The target is an AraC-type DNA-binding protein from Candidatus Kryptonia.

Target sequence: MLLNKRNLENFIRGNISKQNFCVSEVADYFDVSVSYLYDFIAENYGTTLHKLIETYRLEKAIRLISEGVNFKNVCKECGYYRIRTFRGAFKRRLGISPLEFKRMLDENFEFKEKLVRNYLGILWDGVRGWCDDKV

Starting nanobody, numbered sequentially along the chain: QVQLQESGGGLVQAGGSLRLSCAASGTLSDMSSLGWYRQAPGKEREFVATIIGDVIIFYADSVKGRFTISRDNAKNTVYLQMNSLKPEDTAVYYCAVKIRGRGRRDYWGQGTQVTVSS

The two are predicted to dock like this:
């Protein structure tokens, strides 16, 4: 498969539910070295593959929580083996827990779409090229 | 139970400024919004601005860049600074808290009239 931003993003999105999804699988799929893959991601996104995967996982988590999916299923669908790991990653990247986020949406349902957009913006802050194209 | 009291309305010429205040009494969730709505004669009540917690702020597109909402948690008070006022900003302005937990509870102030003359 040709390595470009579109193909990489599609492959990551298709594999984020896989809890052991790793750099070697991405490198093998695109038939490139791990070193080349790291350089490509640093150049095109300004980040690491681990952070990019985590970003896609938490994006899906934000959307699933906003749709009313319970946290156990959110955790599973986003590729987290343990709910504690999911909660930790969510809090670290977004500044609030998944429970706090759900409570905020429930208490402010008329602003639900604005709140979702706000937290997606926080999540993607600092990732080059993605947020500009999606705005 | 929450009680809301607005102040700061009045008559002002176009291009002028006003500052509205809303004092809340009672206990609010740290996840609740405290915000401003307005109703012009013959129109439905519309959203103006809200602050959620201490940091998340949303504005209606019609007031963005002209109005600024802020909150003083020590006094449990929210403010709406209205600059570059236009005749179409003429309305009764209401402070509101909307709670959706175990049942819908909407708390509204009595409203304060803002009139912008040309």
């Amino acid at each position: 498969m040709l390595l470009n931003k579109r193909n990489l993003e599609n492959f990551i999105r298709g594999n984020i539910s896989k809890q052991n999804f790793c750099v070697s699988e991405v490198a093998d799929y695109f038939d490139v070295s791990v070193s080349y893959l790291y350089d490509f991601i640093a150049e095109n996104y300004g980040t690491t593959l681990h952070k990019l995967i985590e970003t896609y996982r938490l994006e899906k988590a934000i959307r699933l929580i906003s749709e009313g999916v319970n946290f156990k299923n959110v955790c599973k669908e986003c590729g987290y083996y343990r709910i504690r790991t999911f909660r930790g990653a969510f809090k670290r990247r977004l500044g609030i827990s998944p429970l706090e986020f759900k409570r905020m949406l429930d208490e402010n349902f008329e602003f639900k779409e604005k709140l979702v957009r706000n937290y997606l913006g926080i999540l993607w802050d600092g990732v080059r090229g993605w947020c500009d194209d999606k705005v | 139970q929450v009680q809301l009291q607005e102040s700061g309305g009045g008559l002002v010429q176009a291009g002028g400024s006003l500052r509205l205040s809303c004092a809340a009494s009672g206990t609010l969730s740290d996840m609740s919004s405290l915000g401003w709505y307005r109703q012009a004669p013959g129109k439905e009540r519309e959203f103006v601005a809200t602050i959620i917690g201490d940091v998340i702020i949303f504005y209606a597109d019609s007031v963005k860049g002209r109005f600024t909402i802020s909150r003083d948690n020590a006094k449990n008070t929210v403010y709406l600074q209205m600059n570059s006022l236009k005749p179409e900003d003429t309305a009764v302005y209401y402070c509101a808290v909307k709670i959706r937990g175990r049942g819908r509870r909407d708390y509204w102030g009595q409203g304060t009239q803002v009139t912008v003359s040309s």

All structures and binding effects described here were predicted by computation, and none was measured.

## Design 1: Y59F+R100K

Y59F+R100K was predicted to impair binding relative to the starting nanobody, which remained the incumbent. In the binder's CDR2, Tyr59 only grazed target Lys114, as did Phe59. In CDR3, Arg100 had rested against target Phe109, and Lys100 kept that contact while also reaching target Asp106. The charge was preserved and no contact was lost at either position, so the contacts did not explain the decline.

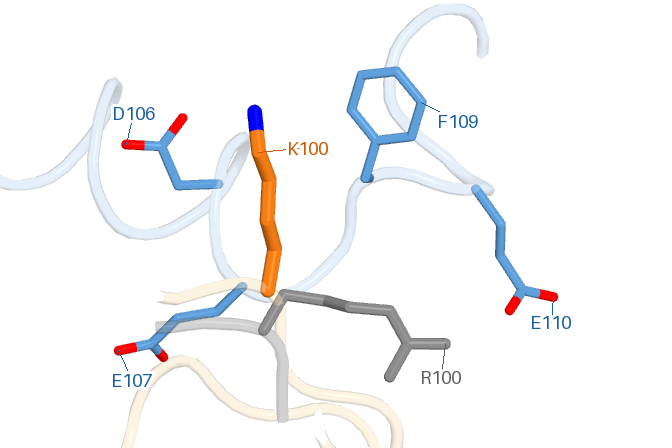
R100K beside target Asp106, Glu107, Phe109 and Glu110, with the old side chain in gray, the new one in orange and target residues in blue. Only one of the repeated predictions is pictured each time, with dashes for its possible hydrogen bonds; the text counts only contacts that most of the models share.

## Design 2: Y59F+R100F

With Y59F+R100F, predicted affinity decreased. Binder Phe59 made no lasting contact, while Phe100 left target Phe109 and lay against target Asp106 and Glu107. An uncharged ring may be a poorer neighbor than arginine for these acidic residues, although the accompanying Y59F could also have contributed.

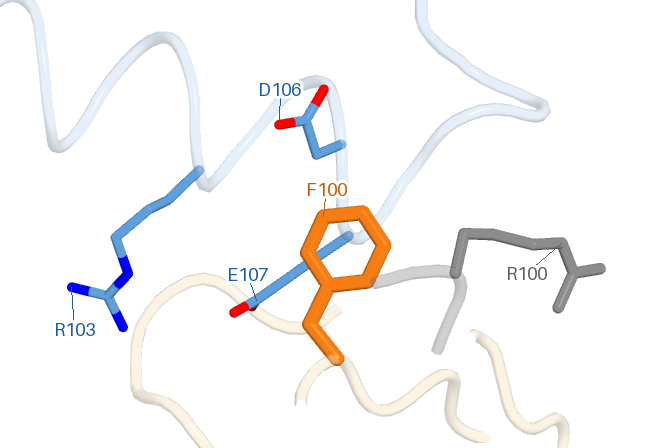
R100F near target Arg103, Asp106 and Glu107, with the old binder superimposed on the new pose.

## Design 3: S32H+I52T

S32H+I52T scored far below the incumbent. Ser32 in the binder's CDR1 had formed a backbone hydrogen bond with target Glu107, and Ile52 in CDR2 had nestled against target Met104, Asn108 and Leu115. The variant could not be placed reliably on the target. Histidine may have crowded position 32, or threonine may have offered too little nonpolar surface at 52.

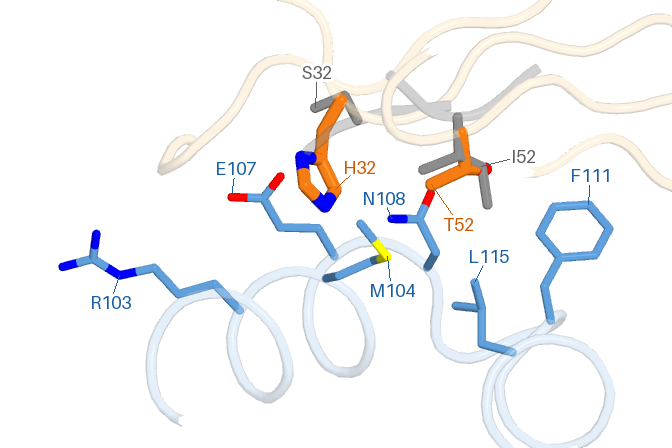
I52T and S32H overlaid on the earlier design's pose, with target Arg103, Met104, Glu107, Asn108, Phe111 and Leu115.

## Design 4: T50W+K98H

The predicted effect of T50W+K98H was strongly negative. Binder Thr50 in CDR2 had sat against target Phe111, and Lys98 in CDR3 had formed a salt bridge with target Glu110. No dependable pose emerged for the variant. Tryptophan needs much more room than threonine, and histidine is shorter than lysine and mostly neutral, so either swap could have disrupted the site.

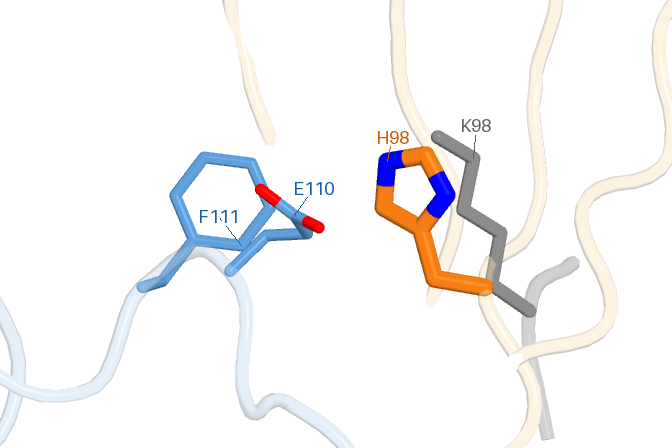
K98H shown with target Glu110 and Phe111.

## Design 5: M31H+I52N

M31H+I52N was predicted to impair binding severely. Met31 in the binder's CDR1 had touched target Glu100 and Met104 and made a backbone hydrogen bond with target Asn108. Binder Ile52 had also covered target Met104, along with Leu115. The variant's position was uncertain, but replacing both hydrophobic side chains with polar ones plausibly left this nonpolar patch poorly matched.

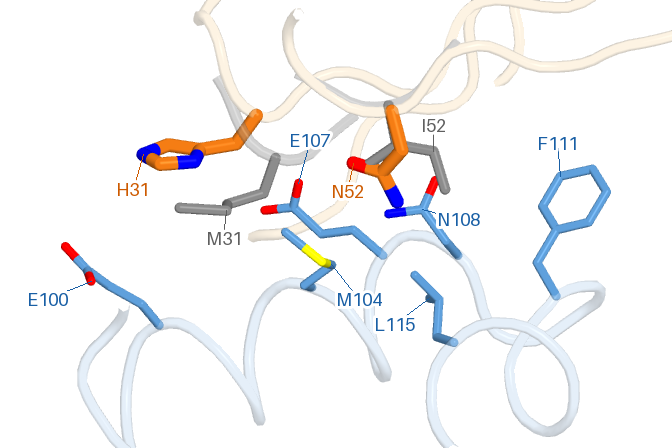
M31H and I52N overlaid on the earlier design's pose, among target Glu100, Met104, Glu107, Asn108, Phe111 and Leu115.

## Design 6: Y59I+R100I

Predicted affinity decreased sharply with Y59I+R100I. The swaps replaced binder Tyr59, at the fringe of the interface near target Lys114, and binder Arg100, which lay on target Phe109. With no trustworthy pose, the cause remained open. A short, branched isoleucine may have lacked arginine's reach, or losing the ring at 59 may have unsettled the nanobody itself.

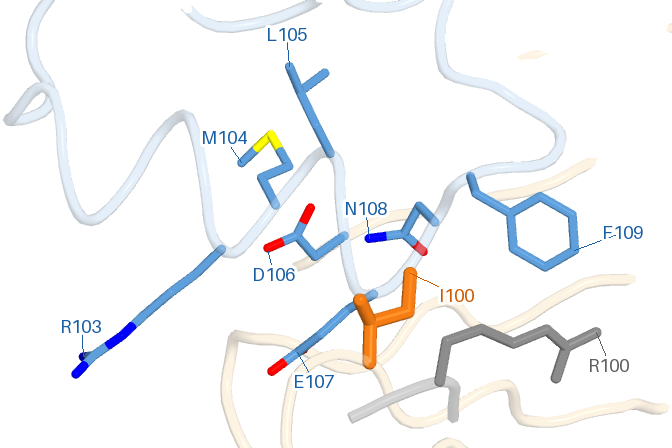
R100I overlaid on the earlier design's pose, alongside target residues Arg103 through Phe109.

## Design 7: S32T+S33R

S32T+S33R scored well below the incumbent, by a large margin. These neighboring CDR1 serines had hydrogen-bonded to the target, Ser32 to Glu107 through the backbone and Ser33 to Asn108 through both backbone and side chain. The variant had no well-defined binding mode. Both swaps added bulk, suggesting that this close polar contact had little room to spare.

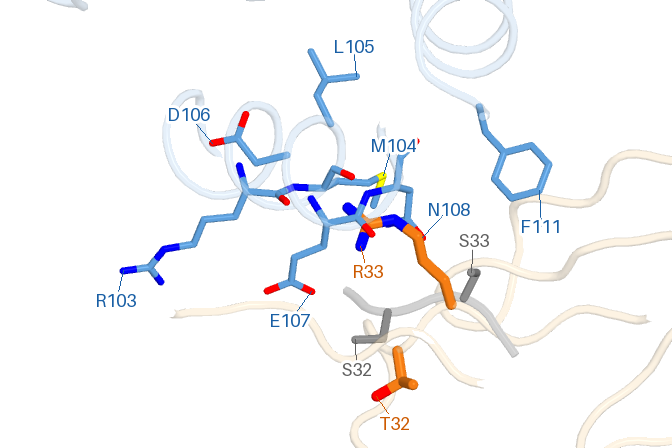
S33R and S32T overlaid on the earlier design's pose, with target Arg103 through Asn108 and Phe111.

## Design 8: V55S+K98R

V55S+K98R was predicted to improve binding, and this design became the incumbent. Binder position 55 in CDR2 made no consistent contact as either valine or serine. At 98, the lysine's salt bridge with target Glu110 gave way to an arginine that only brushed target Glu107 and Glu110. Arginine can spread its charge across several hydrogen-bond donors, which might suit this acidic stretch, but the modelled contacts did not account for the gain. Neither swap could be credited alone.

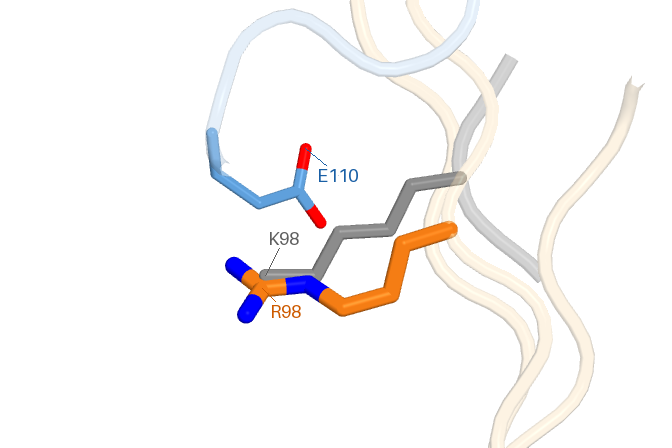
K98R shown with target Glu110.

## Design 9: F58Y+R100M

Added to the new incumbent, F58Y+R100M had a large negative predicted effect. Phe58 in the binder's CDR2 had lain across target Phe111, Lys114, Leu115 and Asn118, whereas Tyr58 retained only Phe111 and Lys114. Binder Met100 stayed on target Phe109 and added main-chain hydrogen bonds with target Asp106 and Glu107. Those bonds evidently did not offset the cost, which may have come from the ring's reduced coverage or the loss of Arg100.

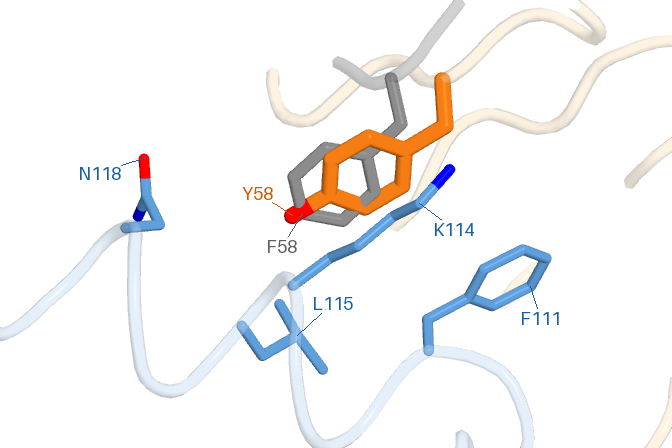
F58Y shown with target Phe111, Lys114, Leu115 and Asn118.

## Design 10: D106L

Predicted affinity increased with D106L in the binder's CDR3, and the swap joined V55S+K98R in the incumbent. Neither aspartate nor leucine at this position engaged the target steadily, but contacts shifted elsewhere. Binder Arg98 settled against target Glu107 and hydrogen-bonded to its backbone, and binder Ile56 gained contact with target Asn118. Meanwhile, binder Ser29 lost its hydrogen bond to target Glu107, and binder Met31 left target Glu100 and Met104.

The benefit was therefore probably indirect. Removing a negative charge may have eased the approach to an acidic surface or changed how CDR3 presented Arg98.

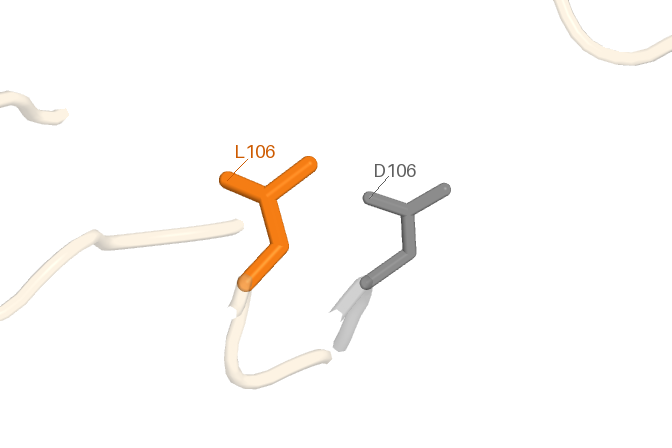
D106L in the binder, with no target residue near enough to be drawn.

## Design 11: F58Q+R98K

F58Q+R98K scored far below the updated incumbent. Binder Gln58 still touched target Phe111 and Lys114 but lost Leu115. Binder Lys98 kept the salt bridge with target Glu110 and the hydrogen bond to the Glu107 backbone, yet lacked arginine's packing against Glu107 and its hydrogen bond to target Asn108. Binder Ser32 gained packing against Glu107. Both swaps thinned the interface, so their shares of the decline could not be separated.

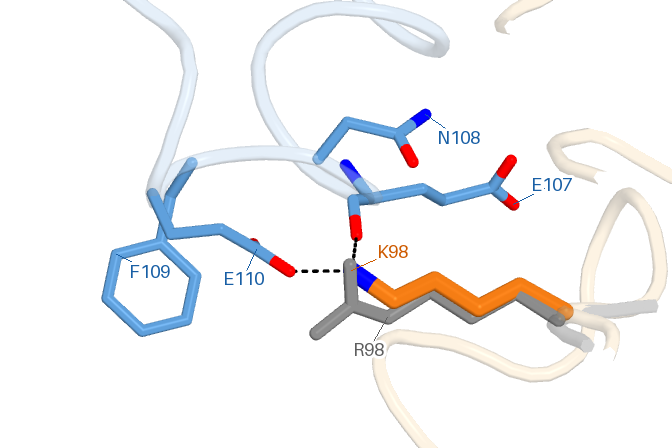
R98K beside target Glu107, Asn108, Phe109 and Glu110.

## Design 12: S32R

On its own, S32R was predicted to impair binding greatly. Binder Ser32 had hydrogen-bonded to target Glu107, but Arg32 found no stable partner. Gly101 in the binder's CDR3 also lost its backbone hydrogen bond to Glu107, although binder Phe58 gained contact with target Asn118. Offering a positive charge to a glutamate was not enough. As with the earlier histidine and threonine, a side chain larger than serine may simply have fitted poorly here.

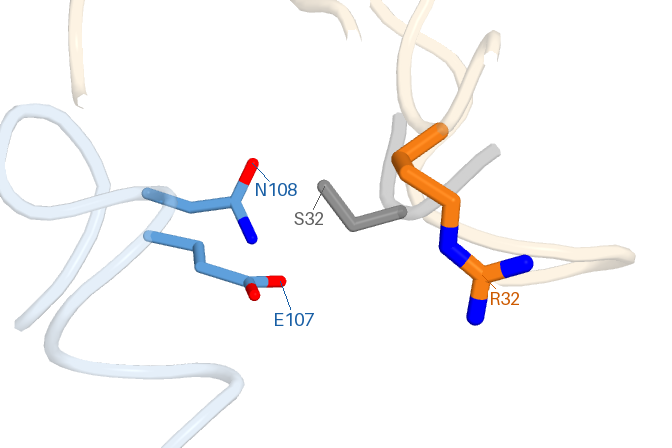
S32R shown with target Glu107 and Asn108.

## Design 13: S33Y

The predicted effect of S33Y was negative. Binder position 33 traded its hydrogen bond with target Asn108 for contact with target Phe111. Around target Glu107, binder Ser32 went from hydrogen bonding to packing, and binder Arg100 formed a salt bridge. Binder Arg98 lost its packing there and gained target Phe109, while binder Ile56 left target Asn118. The new aromatic contact and salt bridge apparently did not repay the disturbance to the serines' hydrogen bonds.

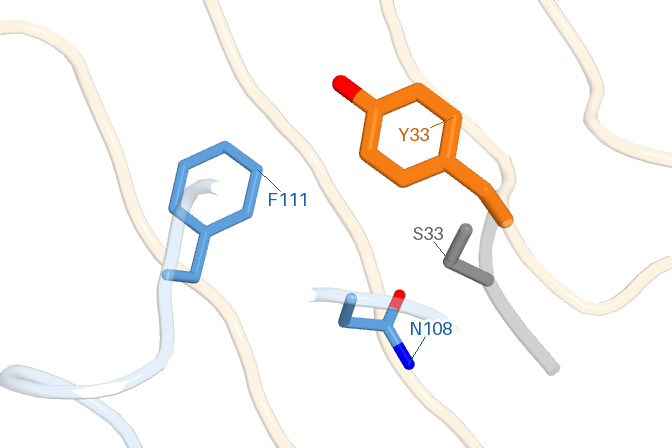
S33Y shown with target Asn108 and Phe111.

## Design 14: T50S+I52L

T50S+I52L scored below the incumbent. Binder Ser50 kept threonine's contact with target Phe111. Binder Leu52 retained target Asn108, Phe111 and Leu115 but no longer reached Met104, and binder Ile56 lost Met104 too. Isoleucine's shape may therefore matter as well as its hydrophobicity, although the missing methyl group at 50 could also have contributed.

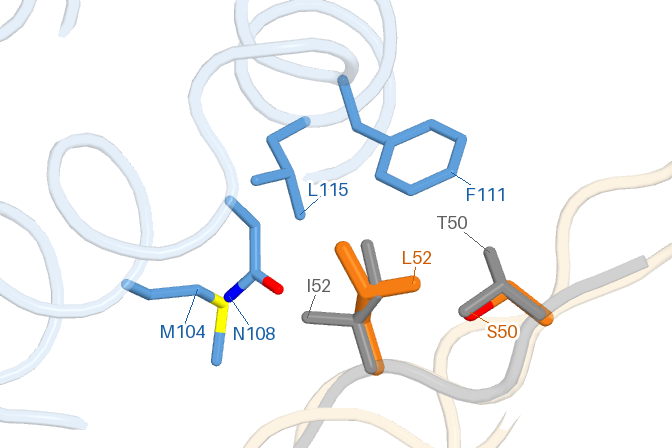
I52L and T50S among target Met104, Asn108, Phe111 and Leu115.

## Design 15: F58S

With F58S alone, predicted affinity decreased. Binder Ser58 remained in touch with target Phe111 and Lys114 but lost Leu115. Binder Ile57 gained a backbone hydrogen bond with target Lys114, while binder Ile56 lost target Met104. Tyrosine, glutamine and serine at 58 had all given up Leu115, suggesting that a fully nonpolar ring best covered this part of the helix.

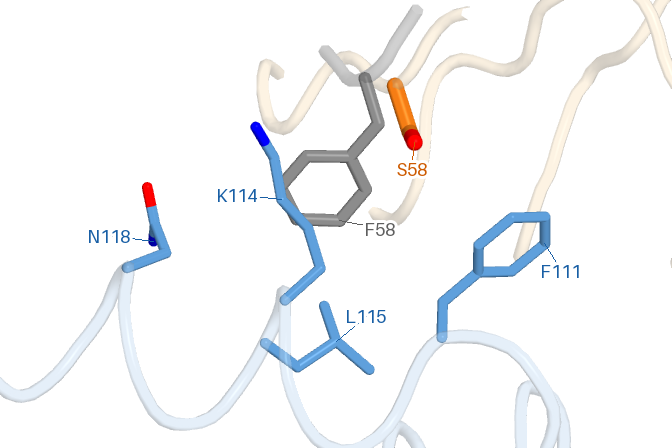
F58S shown with target Phe111, Lys114, Leu115 and Asn118.

## Design 16: R98S+R104F

R98S+R104F was predicted to impair binding substantially, a large loss against the incumbent. Binder Arg98 had linked target Glu107, Asn108 and Glu110. Binder Arg104, also in CDR3, had hydrogen-bonded to the backbone of target Asp106 and leaned on target Glu107 and Phe109. The variant could not be positioned with confidence. Removing both long, positive side chains probably deprived CDR3 of its hold on this acidic segment.

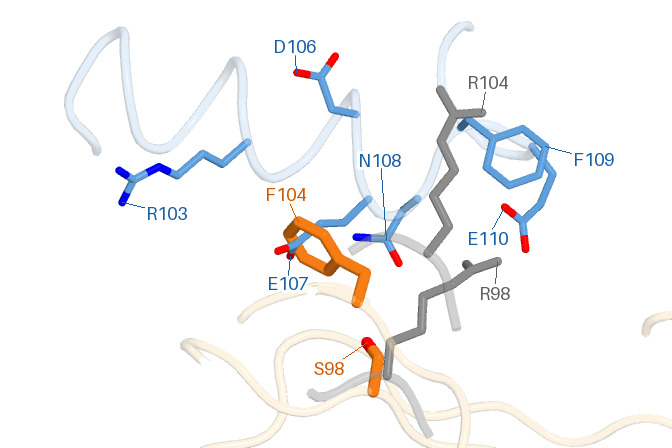
R104F and R98S overlaid on the earlier design's pose, with target Arg103 and Asp106 through Glu110.

## The final design and the target's preferences

The best design overall was Design 10, carrying V55S+K98R+D106L. It scored far above the starting nanobody, and its interface was predicted with confidence.

Final sequence: QVQLQESGGGLVQAGGSLRLSCAASGTLSDMSSLGWYRQAPGKEREFVATIIGDSIIFYADSVKGRFTISRDNAKNTVYLQMNSLKPEDTAVYYCAVRIRGRGRRLYWGQGTQVTVSS

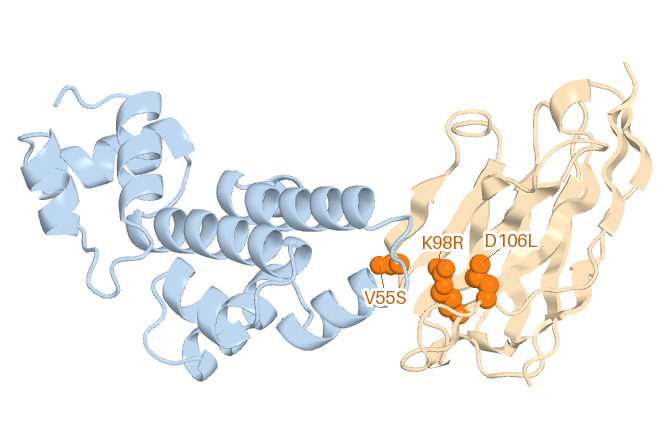
The whole final complex, with the target in pale blue, the binder in pale orange and side chains that differ from the start as orange spheres.

The predictions favored hydrophobic coverage of target Phe111 in the loop and of Met104, Leu115 and Tyr119 in the flanking helices. Binder Ile52, Ile56 and Phe58 supplied most of it, with framework Phe47 and CDR2 Thr50 also meeting Phe111. Isoleucine at 52 and phenylalanine at 58 outscored every alternative tried, although only F58S was tested alone.

Along target Asp106 to Glu110, the predictions favored small polar residues from CDR1 and arginines from CDR3. Binder Ser32 and Ser33 hydrogen-bonded to target Glu107 and Asn108, respectively. Binder Arg98 joined Glu107, Asn108 and Glu110, supported by Arg104 and the backbone of Gly101. The evidence for these arginines, and for keeping binder Arg100, came only from paired swaps. Away from direct contact, leucine was preferred to aspartate at binder position 106.

The predictions argued against enlarging binder Ser32 or Ser33, putting polar side chains at 52 or 58, and stripping positive charge from CDR3. Swaps that added a contact while disturbing these features still lowered predicted affinity.